The target was alkylmercury lyase: MSFELRTTPGCPNSSPALELFHAALRAEGLDPGLVTVLELTSEAEAAALQFHGSPSFISDGRDLFPSAAGTGLSCRVYPTGSGLSGLPSLESLRTGVRGPGAAA

The starting antibody Fv, numbered sequentially along each chain, was: VH: QVQLVQSGAEVKKPGASVKVSCKASGYTFTTYALNWMRQAPGQGLEWMGWILPKFDVKKYADKFQGRVTFTLDTSISTAYMELSRLRSDDTAVYYCARELGLYDGVIAYWGQGTLVTVSS VL: DVVMTQSPLSLPVTLGQPASISCRSSQSPPNRNGTILLHWYLQKPGQSPQLLIYKVSNRASGVPDRFSGSGSGTDFTLKISRVEAEDVGVYYCMQFRGSPSTFGQGTKLEIK

Backbone model:
């Protein structure tokens, strides 16, 4: 299994997102070192990777938070229990990294 | 310079509780995981659990589940370990320690230790 | 639970001679493609433990190159190529698994 954090240059959420990703993996008993960071710099890359904004959390090539929004290099918002945020909740990310294989 | 300074030695009676403090300096307190360990006199090291200060996520070793609580005061960069219903075999030096990198599971920077003695 | 078994538990060594400490884990690390979180610590008399080797083979900052770590699967080794007087103390291996994480029993290294 592999994990990828996709971001844009200068995104203020890049560092907090990486911390959150590491925390979610750690809480689920997975190695945070499995996360790689991919920085997207073009709209062509965004379209090719179905990138719906920075940051995006990817497991085995799939976005953990599927979106119907258009692709692009914009900032992404996530619904949380306390409203819209630039990051998902820790609990929703933990659920995502658990995935169909979480029992393993 | 990363530094963890723990509270002083404590003497407790069986059935009491103890709360050991661990004050961090030389780094951004919320960025790194903290682990707690203990060492009974003349014995080896025993892992008690960890806390992620930024997210207030905790894991306790099964042996201590239900008796140990990790808490934080981020305003003074301090972590606490409270152990309840003490017994004589809880006599030990208690350590806090910071991990080397970002949640990397490498316990690297240790406090000086806090001796807790449990005796009648 | 994972049990970490060290041998020997007592290691008298002549100054300047090599030393080798073994650590065996009851279970292989769970990470299929990841890093093995197996670490070595030295606790000198009257001191807190200090990190020597992390992730099997990486020396911590300030650790002399006479210390090396190796291993895979369930079997890991710490080697000291030439023992110095300052190396006296108890050596612990430790596997970090999040919960549980466990230390070996310790190996007391002494100069004979």
């Amino acid at each position: 299994m592999s994990f990828e954090l996709r971001t844009t240059p200068g995104c203020p959420n890049s560092s907090p997102a990486l911390e959150l990703f590491h925390a979610a993996l750690r809480a689920e008993g997975l190695d945070p070192g499995l996360v790689t960071v991919l920085e997207l710099t073009s709209e062509a890359e965004a379209a090719a990777l179905q990138f719906h904004g920075s940051p995006s959390f990817i497991s085995d090539g799939r976005d953990l938070f599927p979106s119907a929004a258009g692709t692009g290099l914009s900032c992404r918002v996530y619904p949380t229990g306390s409203g819209l945020s630039g990051l998902p909740s820790l609990e929703s990310l933990r659920t995502g990294v658990r995935g169909p294989g979480a029992a393993a | 310079q990363v530094q963890l300074v723990q509270s002083g030695a404590e003497v407790k009676k069986p059935g009491a509780s103890v709360k050991v403090s661990c004050k961090a300096s030389g780094y951004t307190f919320t960025t790194y995981a903290l682990n707690w360990m203990r060492q009974a006199p003349g014995q080896g090291l025993e892992w008690m659990g960890w806390i992620l200060p930024k997210f207030d996520v905790k894991k306790y070793a099964d042996k201590f589940q239900g008796r140990v609580t990790f808490t934080l005061d981020t305003s003074i960069s301090t972590a606490y370990m409270e152990l309840s219903r003490l017994r004589s075999d809880d006599t030990a030096v208690y350590y806090c320690a910071r991990e080397l990198g970002l949640y990397d599971g490498v316990i690297a920077y240790w406090g000086q230790g806090t001796l807790v003695t449990v005796s009648s | 639970d994972v049990v970490m078994t060290q041998s020997p538990l007592s290691l008298p060594v002549t100054l300047g001679q090599p030393a080798s400490i073994s650590c065996r884990s009851s279970q292989s690390p769970p990470n299929r493609n990841g890093t093995i979180l197996l670490h070595w610590y030295l606790q000198k008399p009257g001191q807190s433990p200090q990190l020597l080797i992390y992730k099997v083979s990486n020396r911590a900052s300030g650790v002399p190159d006479r210390f090396s770590g190796s291993g895979s699967g369930t079997d890991f080794t710490l080697k000291i190529s030439r023992v110095e007087a300052e190396d006296v103390g108890v050596y612990y291996c430790m596997q970090f698994r999040g919960s549980p994480s466990t230390f070996g029993q310790g190996t007391k290294l002494e100069i004979k």

All structures and binding effects described here were computed, and none was tested experimentally.

## Trial 1: Heavy 99 and 102, light 96

The edits were heavy Glu99Ser, heavy Leu102Met and light Phe96Lys. Heavy Glu99 had formed a salt bridge with target Arg26, light Phe96 had rested against that arginine, and heavy Leu102 had touched target Glu19 and His22. Predicted binding was far weaker than for the starting design, with no reliable placement on the target. Removing an acid and adding a positive charge near Arg26 may have been costly.

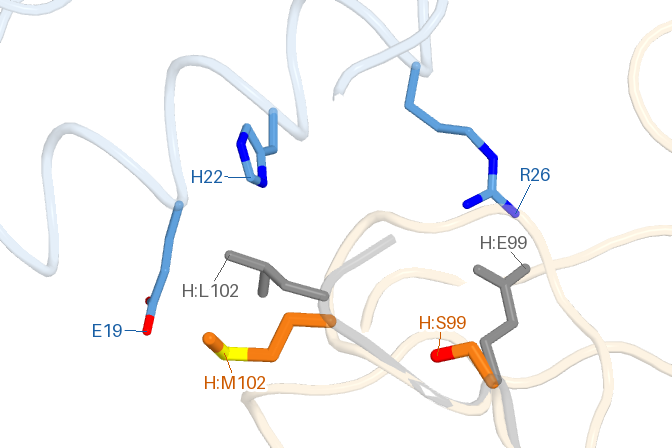
Heavy Leu102Met and Glu99Ser are overlaid on the earlier pose near target Glu19, His22 and Arg26, with old side chains gray, new ones orange and target residues blue. Throughout, dashed lines are the polar contacts of just the one model drawn; the description keeps to bonds found in a majority of the models.

## Trial 2: Heavy 35, 52 and 54

Heavy Asn35Ile, Leu52Met and Lys54Val came together. Asn35 had grazed target Arg26, Leu52 had lain against target Ala23 and Arg26, and Lys54 had paired with target Glu19. The variant scored far below the current lead. Its position was uncertain, but valine could not have kept the salt bridge, one plausible cost among three changes.

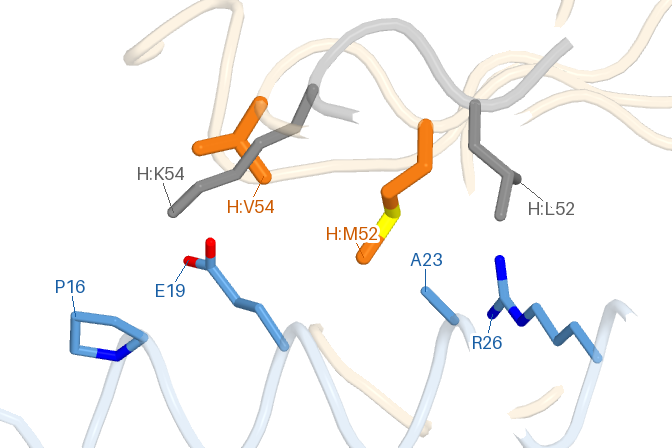
Heavy Leu52Met and Lys54Val are shown with target Glu19, Ala23 and Arg26.

## Trial 3: Heavy 52, 55 and 102

This trial combined heavy Leu52Ile, Phe55Leu and Leu102His. Phe55 had covered target Glu19, Leu20, Ala23 and Leu90, and both leucines had met the helix carrying Glu19. The combination was computed to be strongly unfavorable and yielded no trustworthy complex. Reshaping three hydrophobic contacts at once probably spoiled the fit.

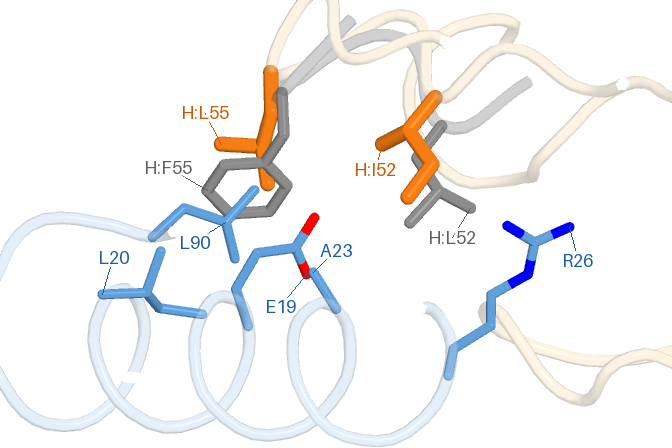
Heavy Phe55Leu and Leu52Ile appear with target Glu19, Leu20, Ala23, Arg26 and Leu90.

## Trial 4: Light 37

Light Leu37Ser replaced a residue with no consistent target contact. Predicted binding was essentially unchanged, and the edit was dropped. The serine brushed target Asp31 and light Arg32 gained contact with target Leu34, apparently to little net effect.

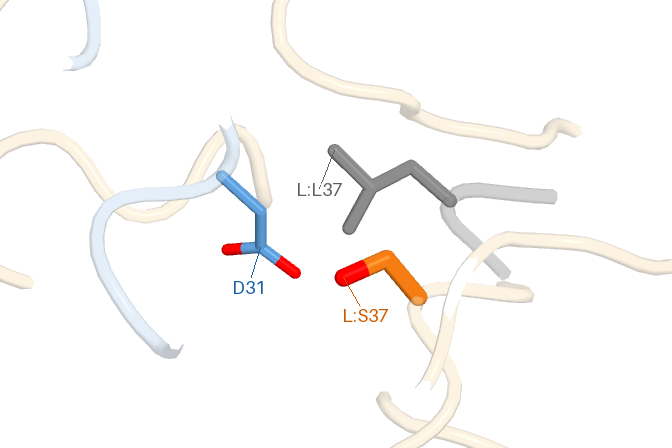
Light Leu37Ser is shown near target Asp31.

## Trial 5: Light 35 and 96

Light Thr35Val and Phe96His altered a glancing contact with target Asp31 and the ring beside target Arg26, respectively. The pair was far inferior by the score and could not be placed reliably. Histidine, smaller and more polar than phenylalanine, may have supported the arginine poorly, though the lost threonine hydroxyl could also have mattered.

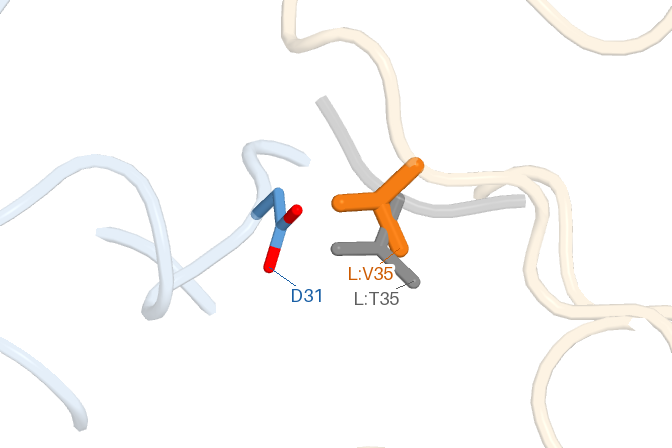
Light Thr35Val is overlaid on the earlier pose beside target Asp31.

## Trial 6: Heavy 99, light 34

Heavy Glu99Gln neutralized the salt-bridge partner of target Arg26, while light Gly34Lys added a charge at a position without steady contact. Predicted binding was sharply reduced, and no dependable pose emerged. Glutamine nearly matches glutamate in shape, so the missing charge was a suspect, but replacing glycine could also have strained the light-chain loop.

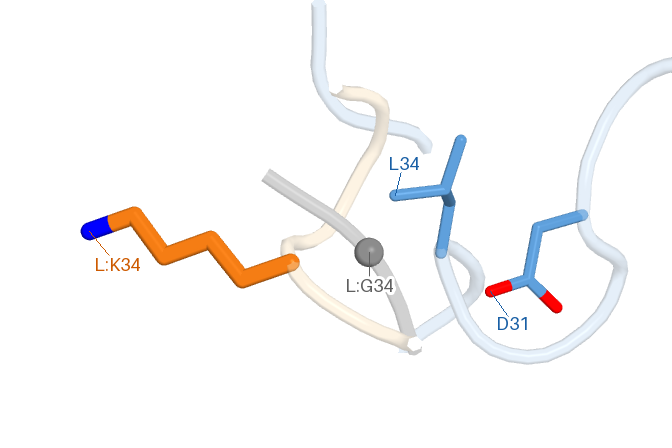
Light Gly34Lys is overlaid on the earlier pose near target Asp31 and Leu34.

## Trial 7: Heavy 54

Heavy Lys54Arg exchanged the base paired with target Glu19. It scored about level with the current lead and was not kept. Arginine preserved the salt bridge, suggesting that either base served. Heavy Tyr103 gained a hydrogen bond to target Glu19 and light Asn33 reached target Leu34, without evident benefit.

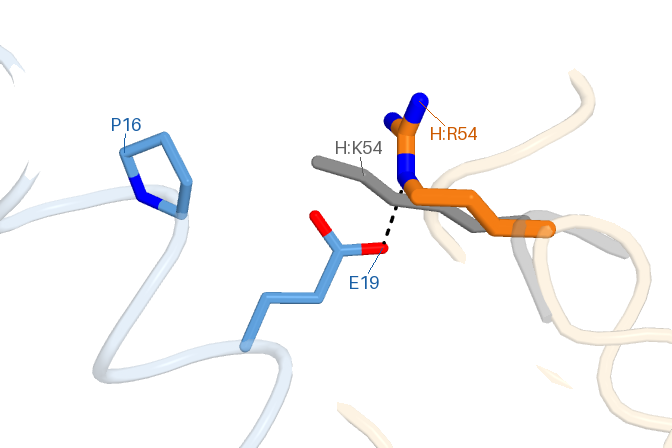
Heavy Lys54Arg is shown with target Pro16 and Glu19.

## Trial 8: Heavy 106

Heavy Val106Ile enlarged a residue that had made no lasting target contact. Predicted binding was about the same, probably because isoleucine made none either. The starting design remained the current lead.

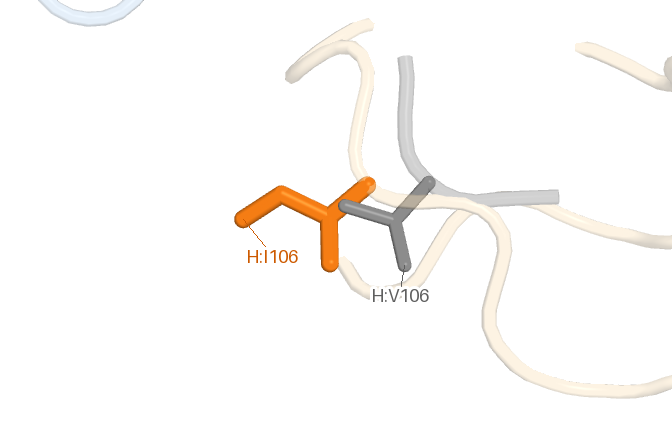
Heavy Val106Ile is shown with no target residue near enough to draw.

## Trial 9: Heavy 54 and 104

Heavy Lys54Arg returned alongside heavy Asp104Ser. Lys54 had bridged to target Glu19, and Asp104 had only skimmed target Arg26. Predicted binding was stronger, and both edits entered the current lead.

Both contacts persisted, and heavy Tyr103 again hydrogen-bonded to target Glu19. Since Lys54Arg alone had produced that bond without benefit, the gain pointed to Asp104Ser, at least in the presence of Arg54. A smaller, uncharged residue may have suited the loop better.

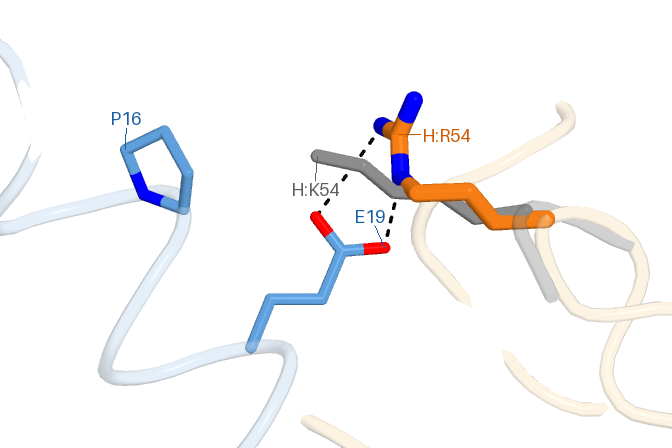
Heavy Lys54Arg appears beside target Pro16 and Glu19.

## Trial 10: Light 32

Light Arg32Ser shortened a side chain that touched target Met1 and Leu30 in the current lead. The edit was computed to be roughly neutral and was left behind. Serine hydrogen-bonded to target Asp31 and lay against it and target Leu34, seemingly an even trade.

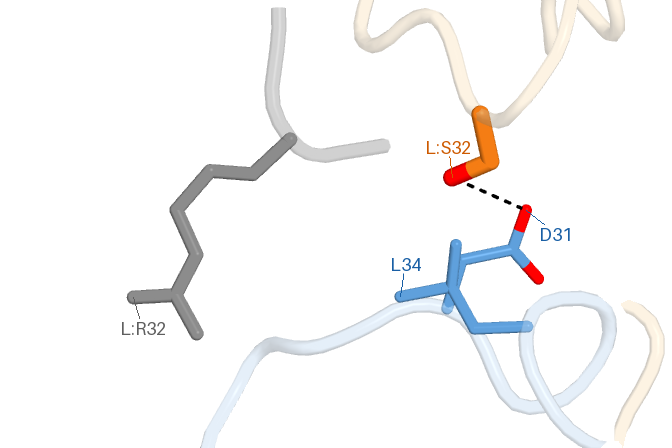
Light Arg32Ser is shown near target Asp31 and Leu34, with the old binder overlaid on the new pose.

## Trial 11: Heavy 102, light 31 and 96

The edits were heavy Leu102Glu, light Asn31His and light Phe96Thr. Heavy Leu102 had contacted target Leu18, Glu19 and His22, with a backbone hydrogen bond to His22. Light Phe96 had met target Arg26, whereas light Asn31 had no stable partner in the current lead. The variant scored below that design.

None of the new residues held a steady contact. Heavy Leu52 lost target Ala23 and Arg26, and heavy Phe55 lost target Glu19. Gains elsewhere, including heavy Trp50 against target Ala27, apparently did not compensate.

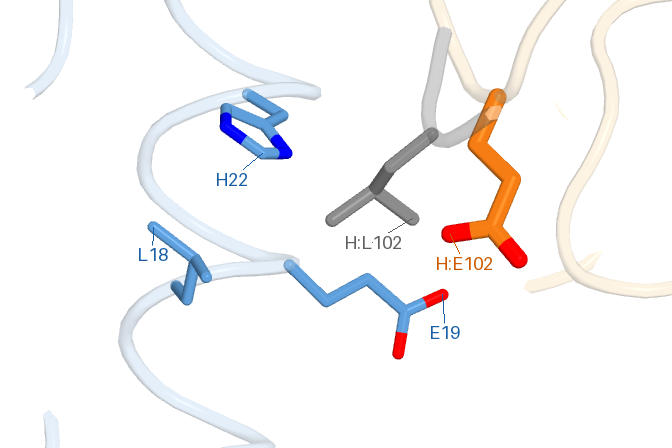
Heavy Leu102Glu is shown with target Leu18, Glu19 and His22.

## Trial 12: Heavy 104

Heavy Ser104Gly removed the side chain from a residue in marginal contact with target Arg26. Predicted binding was improved, and glycine joined the current lead. The contact stayed marginal and did not explain the gain. Glycine may have relieved crowding or allowed a better backbone conformation, consistent with the progression from aspartate through serine.

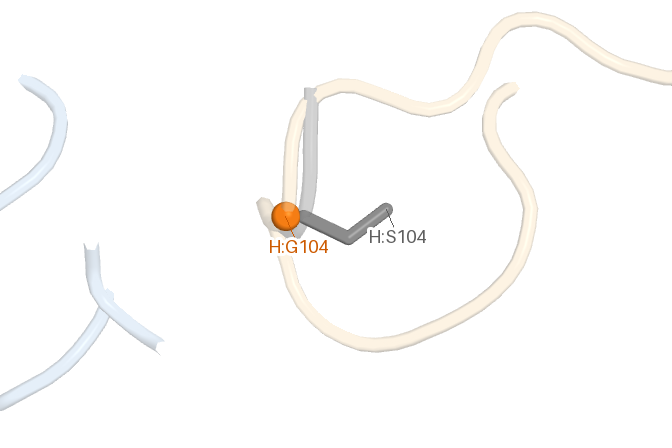
Heavy Ser104Gly is shown with no target residue within drawing range.

## Trial 13: Heavy 102

Heavy Leu102Glu was tried alone, replacing the leucine against target Leu18, Glu19 and His22. Predicted binding was weaker, so the current lead stood. The glutamate kept only the contact with Glu19 and lost the backbone hydrogen bond to His22. In this pose, repulsion between the two acids probably compounded the lost packing.

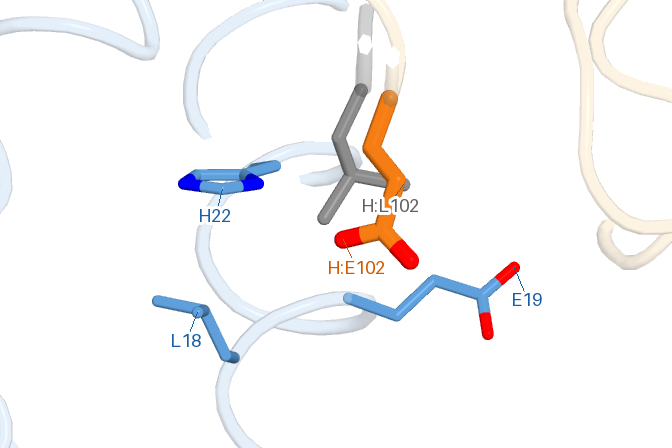
Heavy Leu102Glu appears beside target Leu18, Glu19 and His22.

## Trial 14: Heavy 31, 55 and 102

Heavy Thr31Asn, Phe55Tyr and Leu102Glu were combined. Thr31 had grazed target Glu19, Phe55 had covered target Glu19, Leu20, Ala23 and Leu90, and Leu102 had met target Leu18, Glu19 and His22. The variant was superior by the score and became the current lead.

The binder shifted on the target. Heavy Glu102 now hydrogen-bonded to target Ser15, lay against Ser15, Leu18 and Glu19, and retained the backbone bond to His22. Heavy Tyr55 kept the three hydrophobic partners, and heavy Asn31 still only grazed Glu19. Light Asn31, Thr35 and Leu37 engaged target Leu34, Gly33 and Pro32, respectively, while heavy Tyr103 gave up several contacts, including its hydrogen bond to target Glu19.

The shift plausibly gave glutamate a setting it had lacked in trial 13. One or both accompanying edits evidently mattered, but their shares were not separated.

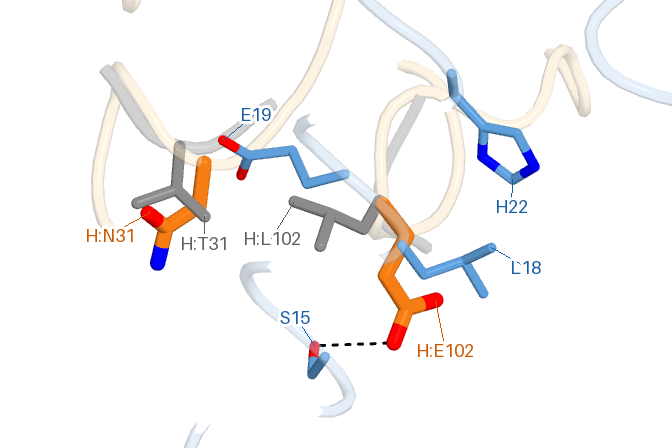
Heavy Leu102Glu and Thr31Asn are shown with target Ser15, Leu18, Glu19 and His22, with the old binder overlaid on the new pose.

## Trial 15: Heavy 55 and 104, light 96

Heavy Tyr55Phe and Gly104Ser accompanied light Phe96His. Tyr55 had covered target Leu20, Ala23 and Leu90, Gly104 had brushed target His22, Arg26 and Pro32, and Phe96 had pressed against the latter two. Predicted binding was greatly reduced.

The pose moved. Heavy Phe55 kept the tyrosine's partners and light His96 hydrogen-bonded to target Arg26, but heavy Leu52, Val57 and Glu102 lost interactions with target Ala23, Ala27 and Ser15, respectively. The new hydrogen bond may have been a poor substitute for ring packing, although the two reversions could also have contributed.

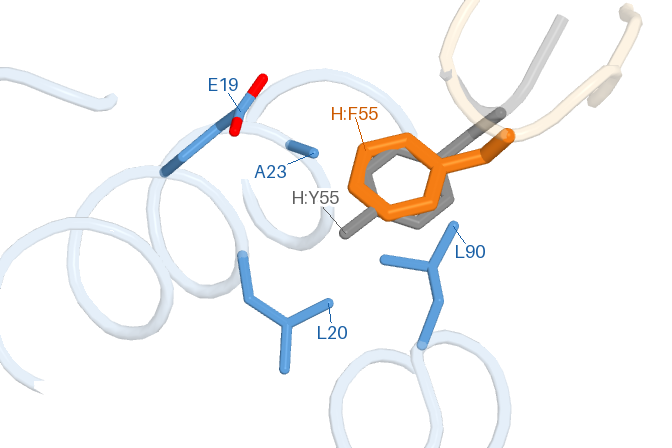
Heavy Tyr55Phe is shown with target Glu19, Leu20, Ala23 and Leu90.

## Trial 16: Heavy 55 and 105, light 96

Heavy Tyr55Arg and Gly105Tyr were joined by light Phe96Tyr. Tyr55 had occupied the hydrophobic patch around target Leu20, Gly105 had skimmed target Arg26, and Phe96 had contacted target Arg26 and Pro32. The variant scored far below the current lead, and its placement was unresolved. A charge on that patch or extra bulk around Arg26 could have been responsible.

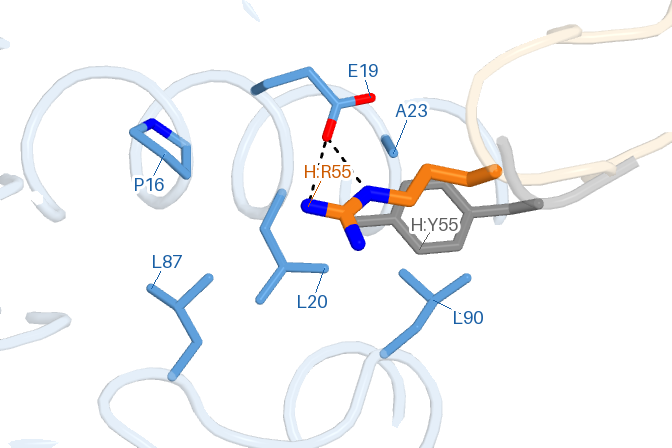
Heavy Tyr55Arg is shown with target Pro16, Glu19, Leu20, Ala23, Leu87 and Leu90.

## What the predictions favored

The best design came from trial 14 and carried heavy Thr31Asn, Lys54Arg, Phe55Tyr, Leu102Glu and Asp104Gly. Its interface was modeled with confidence, and its predicted binding was far stronger than at the start.

Its sequence was: VH: QVQLVQSGAEVKKPGASVKVSCKASGYTFTNYALNWMRQAPGQGLEWMGWILPRYDVKKYADKFQGRVTFTLDTSISTAYMELSRLRSDDTAVYYCARELGEYGGVIAYWGQGTLVTVSS VL: DVVMTQSPLSLPVTLGQPASISCRSSQSPPNRNGTILLHWYLQKPGQSPQLLIYKVSNRASGVPDRFSGSGSGTDFTLKISRVEAEDVGVYYCMQFRGSPSTFGQGTKLEIK

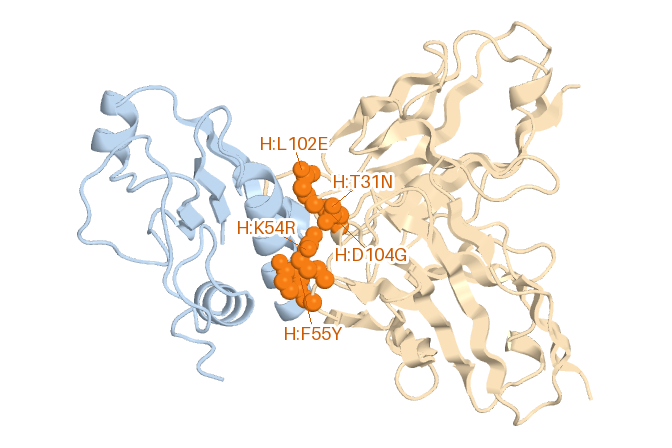
The final complex shows the target in pale blue and the binder in pale orange, with side chains that differ from the start as orange spheres.

The predictions favored surrounding target Arg26 with an acid at heavy 99 and hydrophobic side chains at heavy Trp50, heavy Leu52 and light Phe96. Along the same helix, they favored a base at heavy 54 for target Glu19, an aromatic ring at heavy 55 over target Leu20, Ala23 and nearby Leu90, and heavy Tyr103 against Glu19 and Ala23. Glycine did best at heavy 104. Leucine suited heavy 102 in the earlier pose, while glutamate was accommodated only in the shifted one, where it reached target Ser15 and light 30, 31, 35, 37, 97 and 98 lined target Asp31 through Leu34.

The predictions argued against placing an acid beside target Glu19 without another polar partner. They also discouraged removing either salt bridge, losing the ring at heavy 55, or replacing heavy Leu52 or light Phe96, although each of those warnings rested on combined edits.